Biochemist: The target is a gammaproteobacterial valine--tRNA ligase, possibly just one domain of it: MDGAELLIPMAGFIDKDAEIARLAKEMAKLDGEIAAIEGKLSNEGFVSRAPEAVVAKERDRLAACKEGKVKLQEQQATIAAL

The starting binder is an antibody Fv: VH: EVQLVESGGGLVQPGGSLRLSCAASGFTFNNYDIHWVRQAPGKGLEWVAYIDPYADFTSYADSVKGRFTISADTSKNTAYLQMNSLRAEDTAVYYCARGNWLLGGAIDYWGQGTLVTVSS VL: DIQMTQSPSSLSASVGDRVTITCRASQSDSYNLAWYQQKPGKAPKLLIYSADTLQSGVPSRFSGSRSGTDFTLTISSLQPEDFATYYCQQDYGLTFTFGQGTKVEIK

A model of the two together, with the target as the first chain:
Amino acid sequence: MDGAELLIPMAGFIDKDAEIARLAKEMAKLDGEIAAIEGKLSNEGFVSRAPEAVVAKERDRLAACKEGKVKLQEQQATIAAL
Amino acid sequence: EVQLVESGGGLVQPGGSLRLSCAASGFTFNNYDIHWVRQAPGKGLEWVAYIDPYADFTSYADSVKGRFTISADTSKNTAYLQMNSLRAEDTAVYYCARGNWLLGGAIDYWGQGTLVTVSS
Amino acid sequence: DIQMTQSPSSLSASVGDRVTITCRASQSDSYNLAWYQQKPGKAPKLLIYSADTLQSGVPSRFSGSRSGTDFTLTISSLQPEDFATYYCQQDYGLTFTFGQGTKVEIK
């Protein structure tokens, strides 16, 4: 597999602590969003009575939020390793 | 700080129209539902409508279907209630309120309300 | 739509009394009942959500319970600031219904 992972920026180029804090803040926003969507999707009245397209949109949003969080976790691990 | 500020209330004739606004701040707008709840003078609370701003999904009480339209502008964190074909029984204080699915859909924050009077 | 029958419509009580307010839902397929307190000239305030869970900042003298379609708000020892009107509210997924309200007055 052609894995061209380019590490930008370099360790002396980035404020590591500031970037880790920024990623943590972004992950916290996603955590809030994930929790809200999961709350809605666990409501039996909503799921059983809302239009199928509306429920599907919320499920897609949930999946996108979870995928985004995984990507932020990977970025944070990369920065922590220098 | 969570805030909901209603505006646009006033005196209107029967058959007339009025548009209410609800300016929201202090929370991620797309994560919550926005409700309108009204209270006629000396009476109880009556749910009117809600919008899910993300899904652009709306729901209405039977008493207002076909006459009222709830909408949202997510770029302005603002919900609206367009009220058409107004009747005397629509006279009430109208509250804008936040629905929170983490709390089972309960309404956790309310505005101060705006008075709508429908009278000739 | 779900109909909510709230009782009593009013009651008189003294400071220190135990107060019980009841809501009955017309259908048994929702447990997302909430209780609100409203003082004159003010917006309602959430007390209890999901039938029995206390909202943050609400005194522990407030409690909620359910038995089937019967929901109860209890104030274990009424305080002067608790004289208000109380509403139950239930969703049925897409629509929301308030009870008629219970006015709690000083005796």

Where do they meet?

Structural biologist: On a mostly helical surface. The heavy chain, HC, reaches target residues including Ala35, Lys40, Pro51 and Arg61, while the light chain, LC, lies against Arg49 and Ala50. Numbering is sequential along each chain, and residues without an HC or LC label are the target's. All structures and outcomes here are computed, so a prediction settles each comparison, not a measurement.

Biochemist: What does LC Leu94Asn do?

Structural biologist: The leucine, in CDR-L3, rests against Arg49 and Ala50. Predicted affinity decreases with asparagine. The mutant has no reliably modelled binding position, so I can only infer that a small polar amide is a poor substitute for nonpolar packing here.

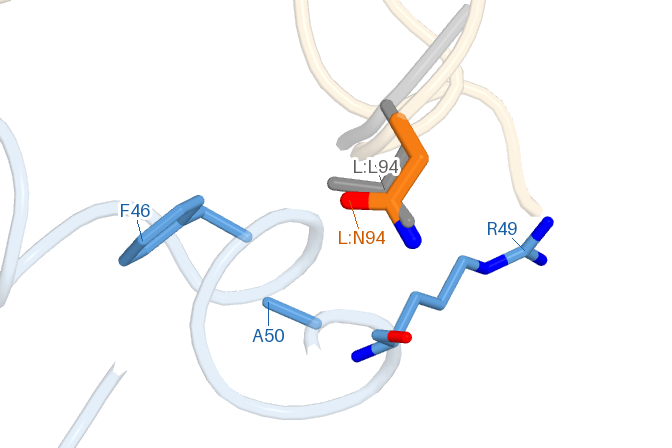
LC Leu94Asn, with the old side chain gray, the new one orange, and target Phe46, Arg49 and Ala50 blue. These views use one predicted model apiece and draw its polar contacts as dashes; the text counts only contacts that most of the models share.

Biochemist: And HC Leu102Thr?

Structural biologist: This CDR-H3 leucine touches Ala35 and Ala36. Computed binding goes up, making this mutant the template, the design that further mutations build on. Threonine keeps only the Ala35 contact, and LC Tyr92 gains a hydrogen bond to Arg49. A shorter, more polar side chain may sit more comfortably against this helix.

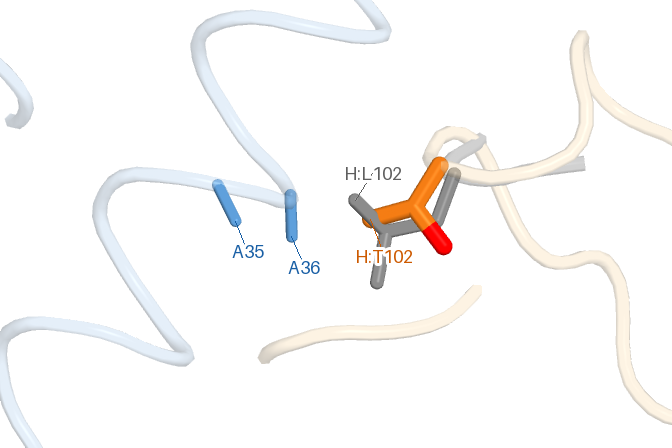
HC Leu102Thr beside target Ala35 and Ala36.

Biochemist: What about LC Asp91Gly + LC Tyr92His?

Structural biologist: The aspartate grazes Asn43, and the tyrosine lies against Arg49 and hydrogen-bonds to it. Predicted affinity is about the same, so the template stays. Glycine makes no lasting contact, but histidine keeps both interactions with Arg49, suggesting that another polar ring can serve.

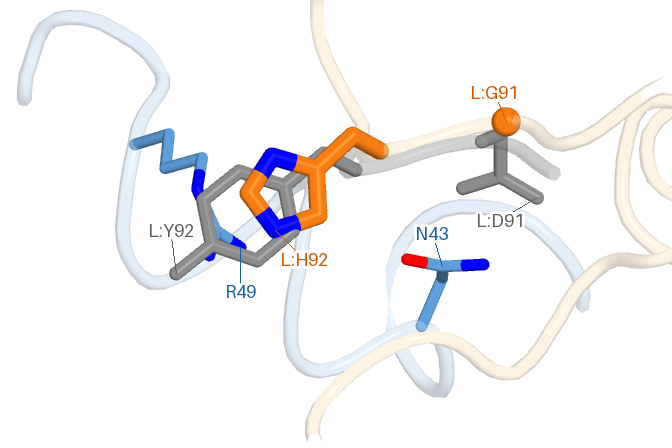
LC Asp91Gly + LC Tyr92His with target Asn43 and Arg49.

Biochemist: How does HC Phe57Leu fare?

Structural biologist: The phenylalanine, in CDR-H2, covers Pro51 and Val54. Computed binding hardly moves, and the mutation is set aside. Leucine reaches only Pro51. Elsewhere, HC Trp101 picks up Phe46 and LC Tyr92 adds a backbone hydrogen bond to Arg49, while HC Asp33 loses its salt bridge to Lys40. These changes may cancel.

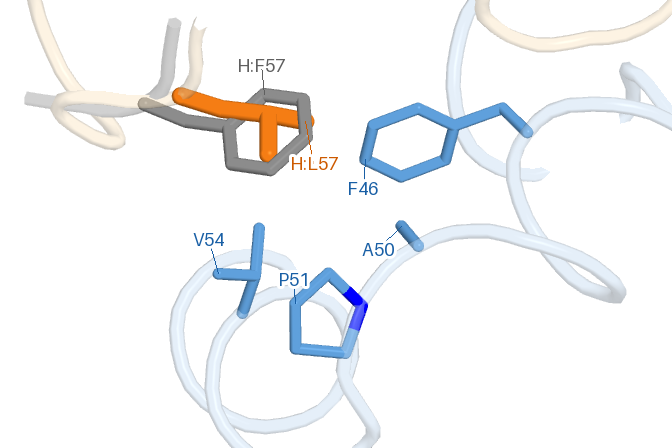
HC Phe57Leu among target Phe46, Ala50, Pro51 and Val54.

Biochemist: What happens with LC Gly93Val + LC Leu94Phe?

Structural biologist: The glycine brushes Asn43, Gly45 and Phe46, and the leucine contacts Arg49 and Ala50. The pair is disfavored by the calculation. Phenylalanine adds Phe46 to those contacts, but valine finds no steady partner and LC Tyr92 loses its hydrogen bond to Arg49. The loop may be disturbed, though this mutant cannot show which mutation is responsible.

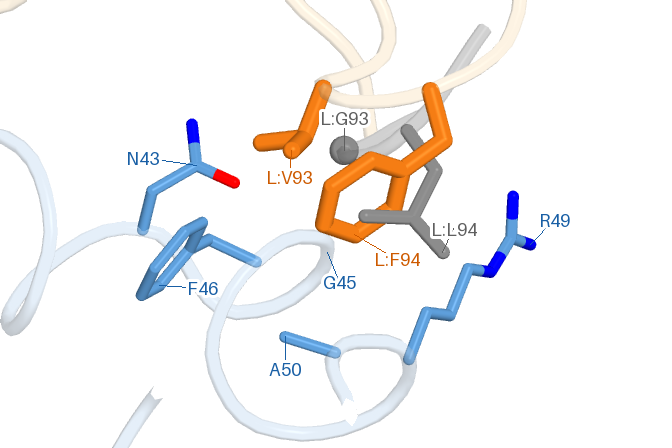
LC Gly93Val + LC Leu94Phe with target Asn43, Gly45, Phe46, Arg49 and Ala50.

Biochemist: And LC Tyr92Leu + LC Leu94Arg?

Structural biologist: Both original residues press against Arg49, with the tyrosine also hydrogen-bonding to it and the leucine touching Ala50. The predicted loss is large. LC Leu92 makes only a backbone hydrogen bond to Arg49. LC Arg94 retains the packing and bonds to Arg49's backbone, but brings two positive charges close. Repulsion, the missing ring, or both could be to blame.

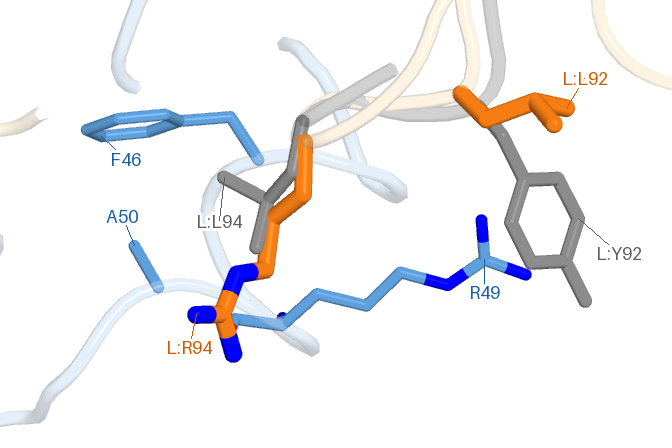
LC Tyr92Leu + LC Leu94Arg near target Phe46, Arg49 and Ala50.

Biochemist: What of HC Tyr54Phe + HC Trp101Tyr?

Structural biologist: HC Tyr54 lies along Lys57 and Arg61, with a backbone hydrogen bond to Lys57. The tryptophan covers Gly39, Lys40 and Asn43. Predicted affinity is essentially unchanged, and so the template stands. HC Phe54 keeps those contacts and adds Glu58, while HC Tyr101 trades Asn43 for Ala36 and hydrogen-bonds to Lys40. Both sites seem to accept another aromatic ring, at least together.

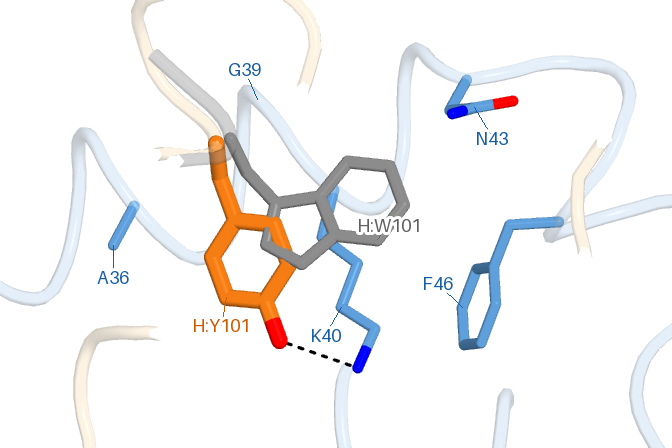
HC Trp101Tyr with target Ala36, Gly39, Lys40, Asn43 and Phe46.

Biochemist: How about HC Phe57Tyr + LC Asp52Lys?

Structural biologist: The phenylalanine sits on Pro51 and Val54, whereas the aspartate, in CDR-L2, has no stable target contact. The calculation shows no clear preference, and neither mutation is kept. Tyrosine touches the same two residues and lysine stays unengaged, which probably explains why even a charge reversal matters little.

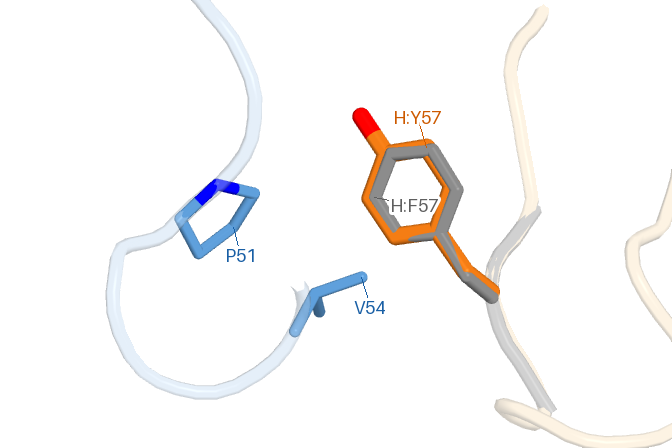
HC Phe57Tyr against target Pro51 and Val54.

Biochemist: And HC Tyr54Phe + LC Leu94Tyr?

Structural biologist: The original tyrosine meets Lys57 and Arg61, and the leucine meets Arg49 and Ala50. Computed binding goes down. HC Phe54 still packs but loses the backbone hydrogen bond to Lys57. LC Tyr94 keeps its neighbors and bonds to Arg49's backbone. Since HC Phe54 is tolerated in the earlier pair, I suspect LC Tyr94, though neither mutation is isolated.

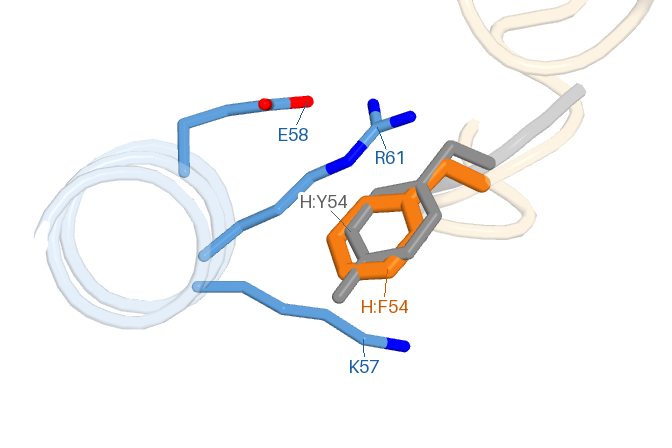
HC Tyr54Phe alongside target Lys57, Glu58 and Arg61.

Biochemist: What does LC Gly93Ala do?

Structural biologist: The glycine only skims Asn43, Gly45 and Phe46. Predicted affinity is lower with alanine, even though it packs against Arg49. If one methyl group is costly, the loop may need glycine's small size or its backbone freedom.

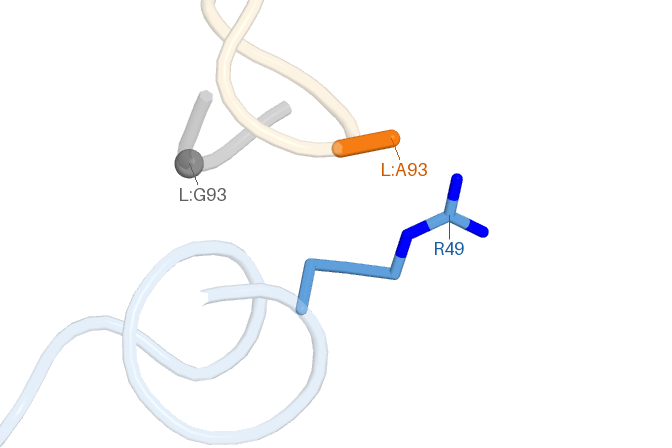
LC Gly93Ala near target Arg49, with the old binder overlaid on the new pose.

Biochemist: What about HC Asp33Val?

Structural biologist: This CDR-H1 aspartate forms the salt bridge with Lys40. Computed binding holds roughly level, leaving the template in place. Valine has no steady contact, HC Asn31 loses its hydrogen bond to Arg61, and HC Tyr54 releases Lys57. Perhaps in compensation, HC Asn31 reaches Ala36 and LC Tyr92 gains a backbone hydrogen bond to Arg49. The salt bridge appears dispensable.

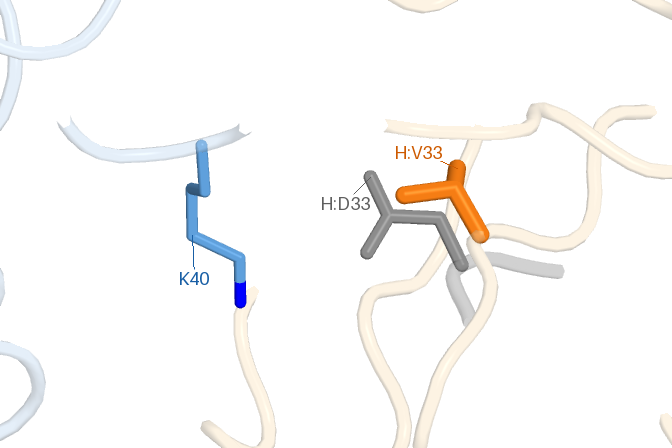
HC Asp33Val beside target Lys40.

Biochemist: And LC Gly93Lys?

Structural biologist: This is again the glycine lightly touching Asn43, Gly45 and Phe46. The result is a predicted loss. Lysine lies against Arg49 and HC Asn31 gains Ala36, but LC Tyr92 loses its hydrogen bond to Arg49. Charge may contribute, yet the alanine and valine mutants also fall short, so adding a side chain is the likelier problem.

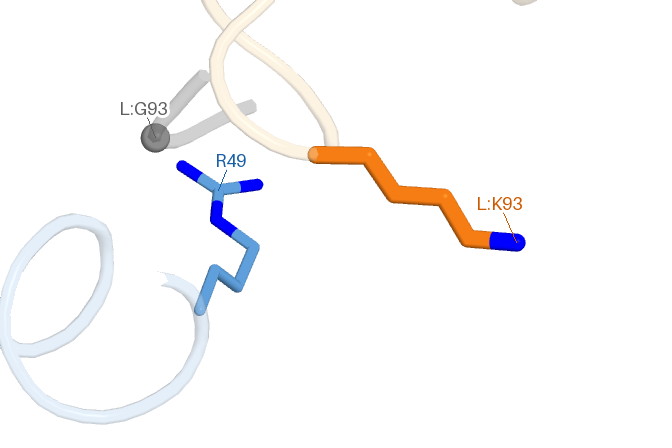
LC Gly93Lys near target Arg49, with the old binder superimposed on the new pose.

Biochemist: How does HC Phe57Leu + LC Tyr31Lys fare?

Structural biologist: The phenylalanine contacts Pro51 and Val54, and the tyrosine, in CDR-L1, rests on Glu44 and Gly45. Predicted affinity increases, and both mutations join HC Thr102 in the template. Leucine keeps Pro51, while lysine makes no persistent contact. HC Tyr54 gains Glu58, HC Trp101 gains Phe46, and the HC Asp33 salt bridge goes. HC Phe57Leu alone is neutral, which points to the lysine, by itself or in combination. Loose attraction to Glu44 is conceivable, but the contacts don't establish a reason.

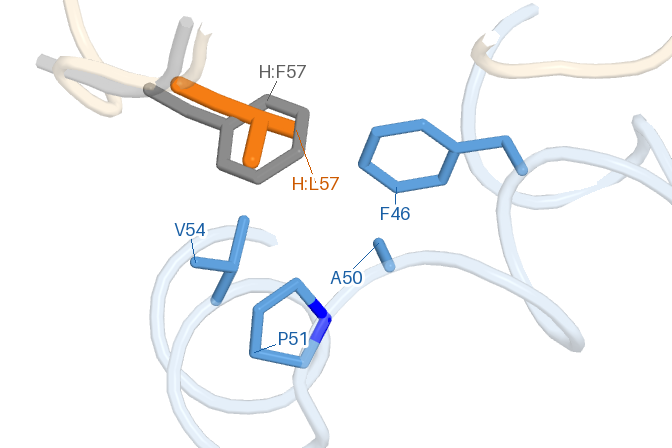
HC Phe57Leu with target Phe46, Ala50, Pro51 and Val54.

Biochemist: What happens with HC Thr102Leu + LC Lys31Tyr?

Structural biologist: The threonine touches Ala35, and the lysine has no fixed partner. Restoring the starting residues sends computed binding sharply down. Leucine still touches Ala35 and tyrosine makes no steady contact, so these contacts don't explain the drop. It agrees with the earlier predicted gains, without revealing each position's share.

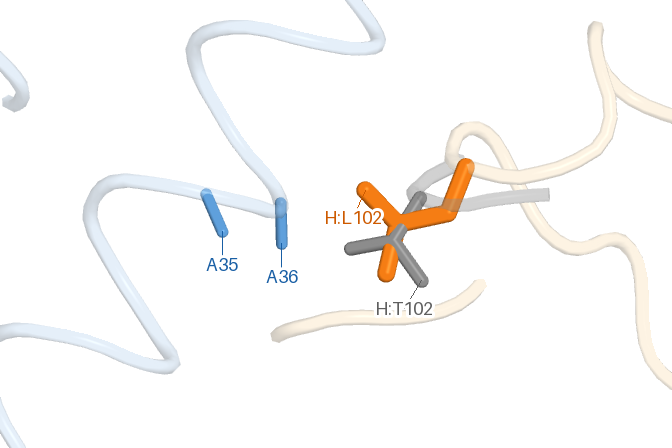
HC Thr102Leu beside target Ala35 and Ala36.

Biochemist: And LC Leu94Phe?

Structural biologist: The leucine still rests on Arg49 and Ala50. Phenylalanine is favored by the calculation and enters the template. It keeps both contacts and adds Phe46, plausibly filling a nonpolar patch more fully. Elsewhere, HC Asn31 meets Ala36, HC Ala55 meets Val54 and LC Asn32 hydrogen-bonds to Asn43, while HC Trp101 leaves Gly39 and HC Thr102 leaves Ala35. This casts suspicion on LC Gly93Val in the earlier pairing, although the templates differ.

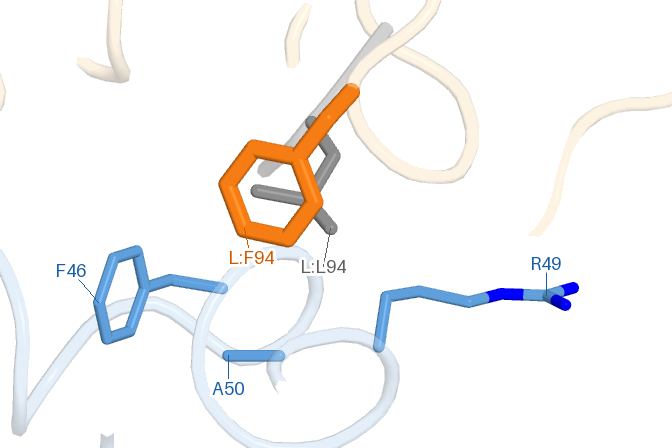
LC Leu94Phe with target Phe46, Arg49 and Ala50.

Biochemist: Which design is best overall?

Structural biologist: The one carrying HC Phe57Leu + HC Leu102Thr + LC Tyr31Lys + LC Leu94Phe. Its predicted affinity is far higher than the starting binder's, and its interface is modelled with confidence. Its sequence is: VH: EVQLVESGGGLVQPGGSLRLSCAASGFTFNNYDIHWVRQAPGKGLEWVAYIDPYADLTSYADSVKGRFTISADTSKNTAYLQMNSLRAEDTAVYYCARGNWTLGGAIDYWGQGTLVTVSS VL: DIQMTQSPSSLSASVGDRVTITCRASQSDSKNLAWYQQKPGKAPKLLIYSADTLQSGVPSRFSGSRSGTDFTLTISSLQPEDFATYYCQQDYGFTFTFGQGTKVEIK

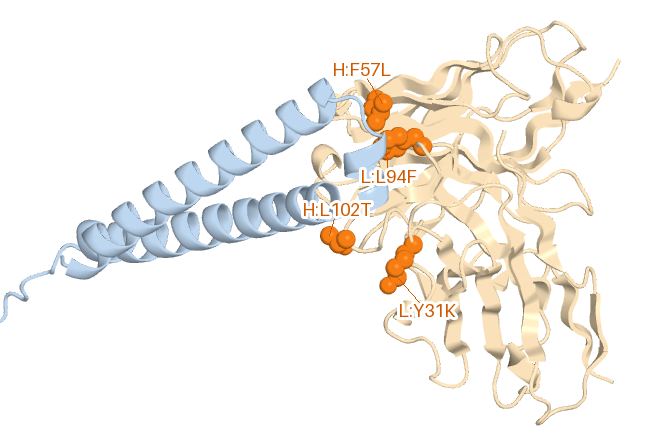
The whole final complex, with the target pale blue, the binder pale orange, and side chains that differ from the start as orange spheres.

Biochemist: So what does this target want from a binder?

Structural biologist: Around Phe46, Arg49 and Ala50, the predictions favor a hydrogen-bonding ring at LC 92, glycine at LC 93 and a nonpolar side chain, preferably phenylalanine, at LC 94. In the best design, LC Asp29 supports these with a salt bridge to Arg49, and LC Asn32 bonds to Asn43.

Aromatic rings at HC 54 and HC 101 cover the long side chains of Lys57, Arg61 and Lys40. HC Asp52 pairs with Lys40 and HC Asn30 makes a backbone hydrogen bond to Arg61, though no mutant tests either. HC 57 accepts leucine or an aromatic ring against Pro51. The calculation also prefers threonine to leucine at HC 102 and lysine to tyrosine at LC 31, although neither ends up with a steady contact.

The predictions argue against adding a side chain at LC 93 or placing asparagine at LC 94. Less certainly, since the evidence comes from paired mutations, they also disfavor arginine or tyrosine at LC 94 and losing the ring at LC 92.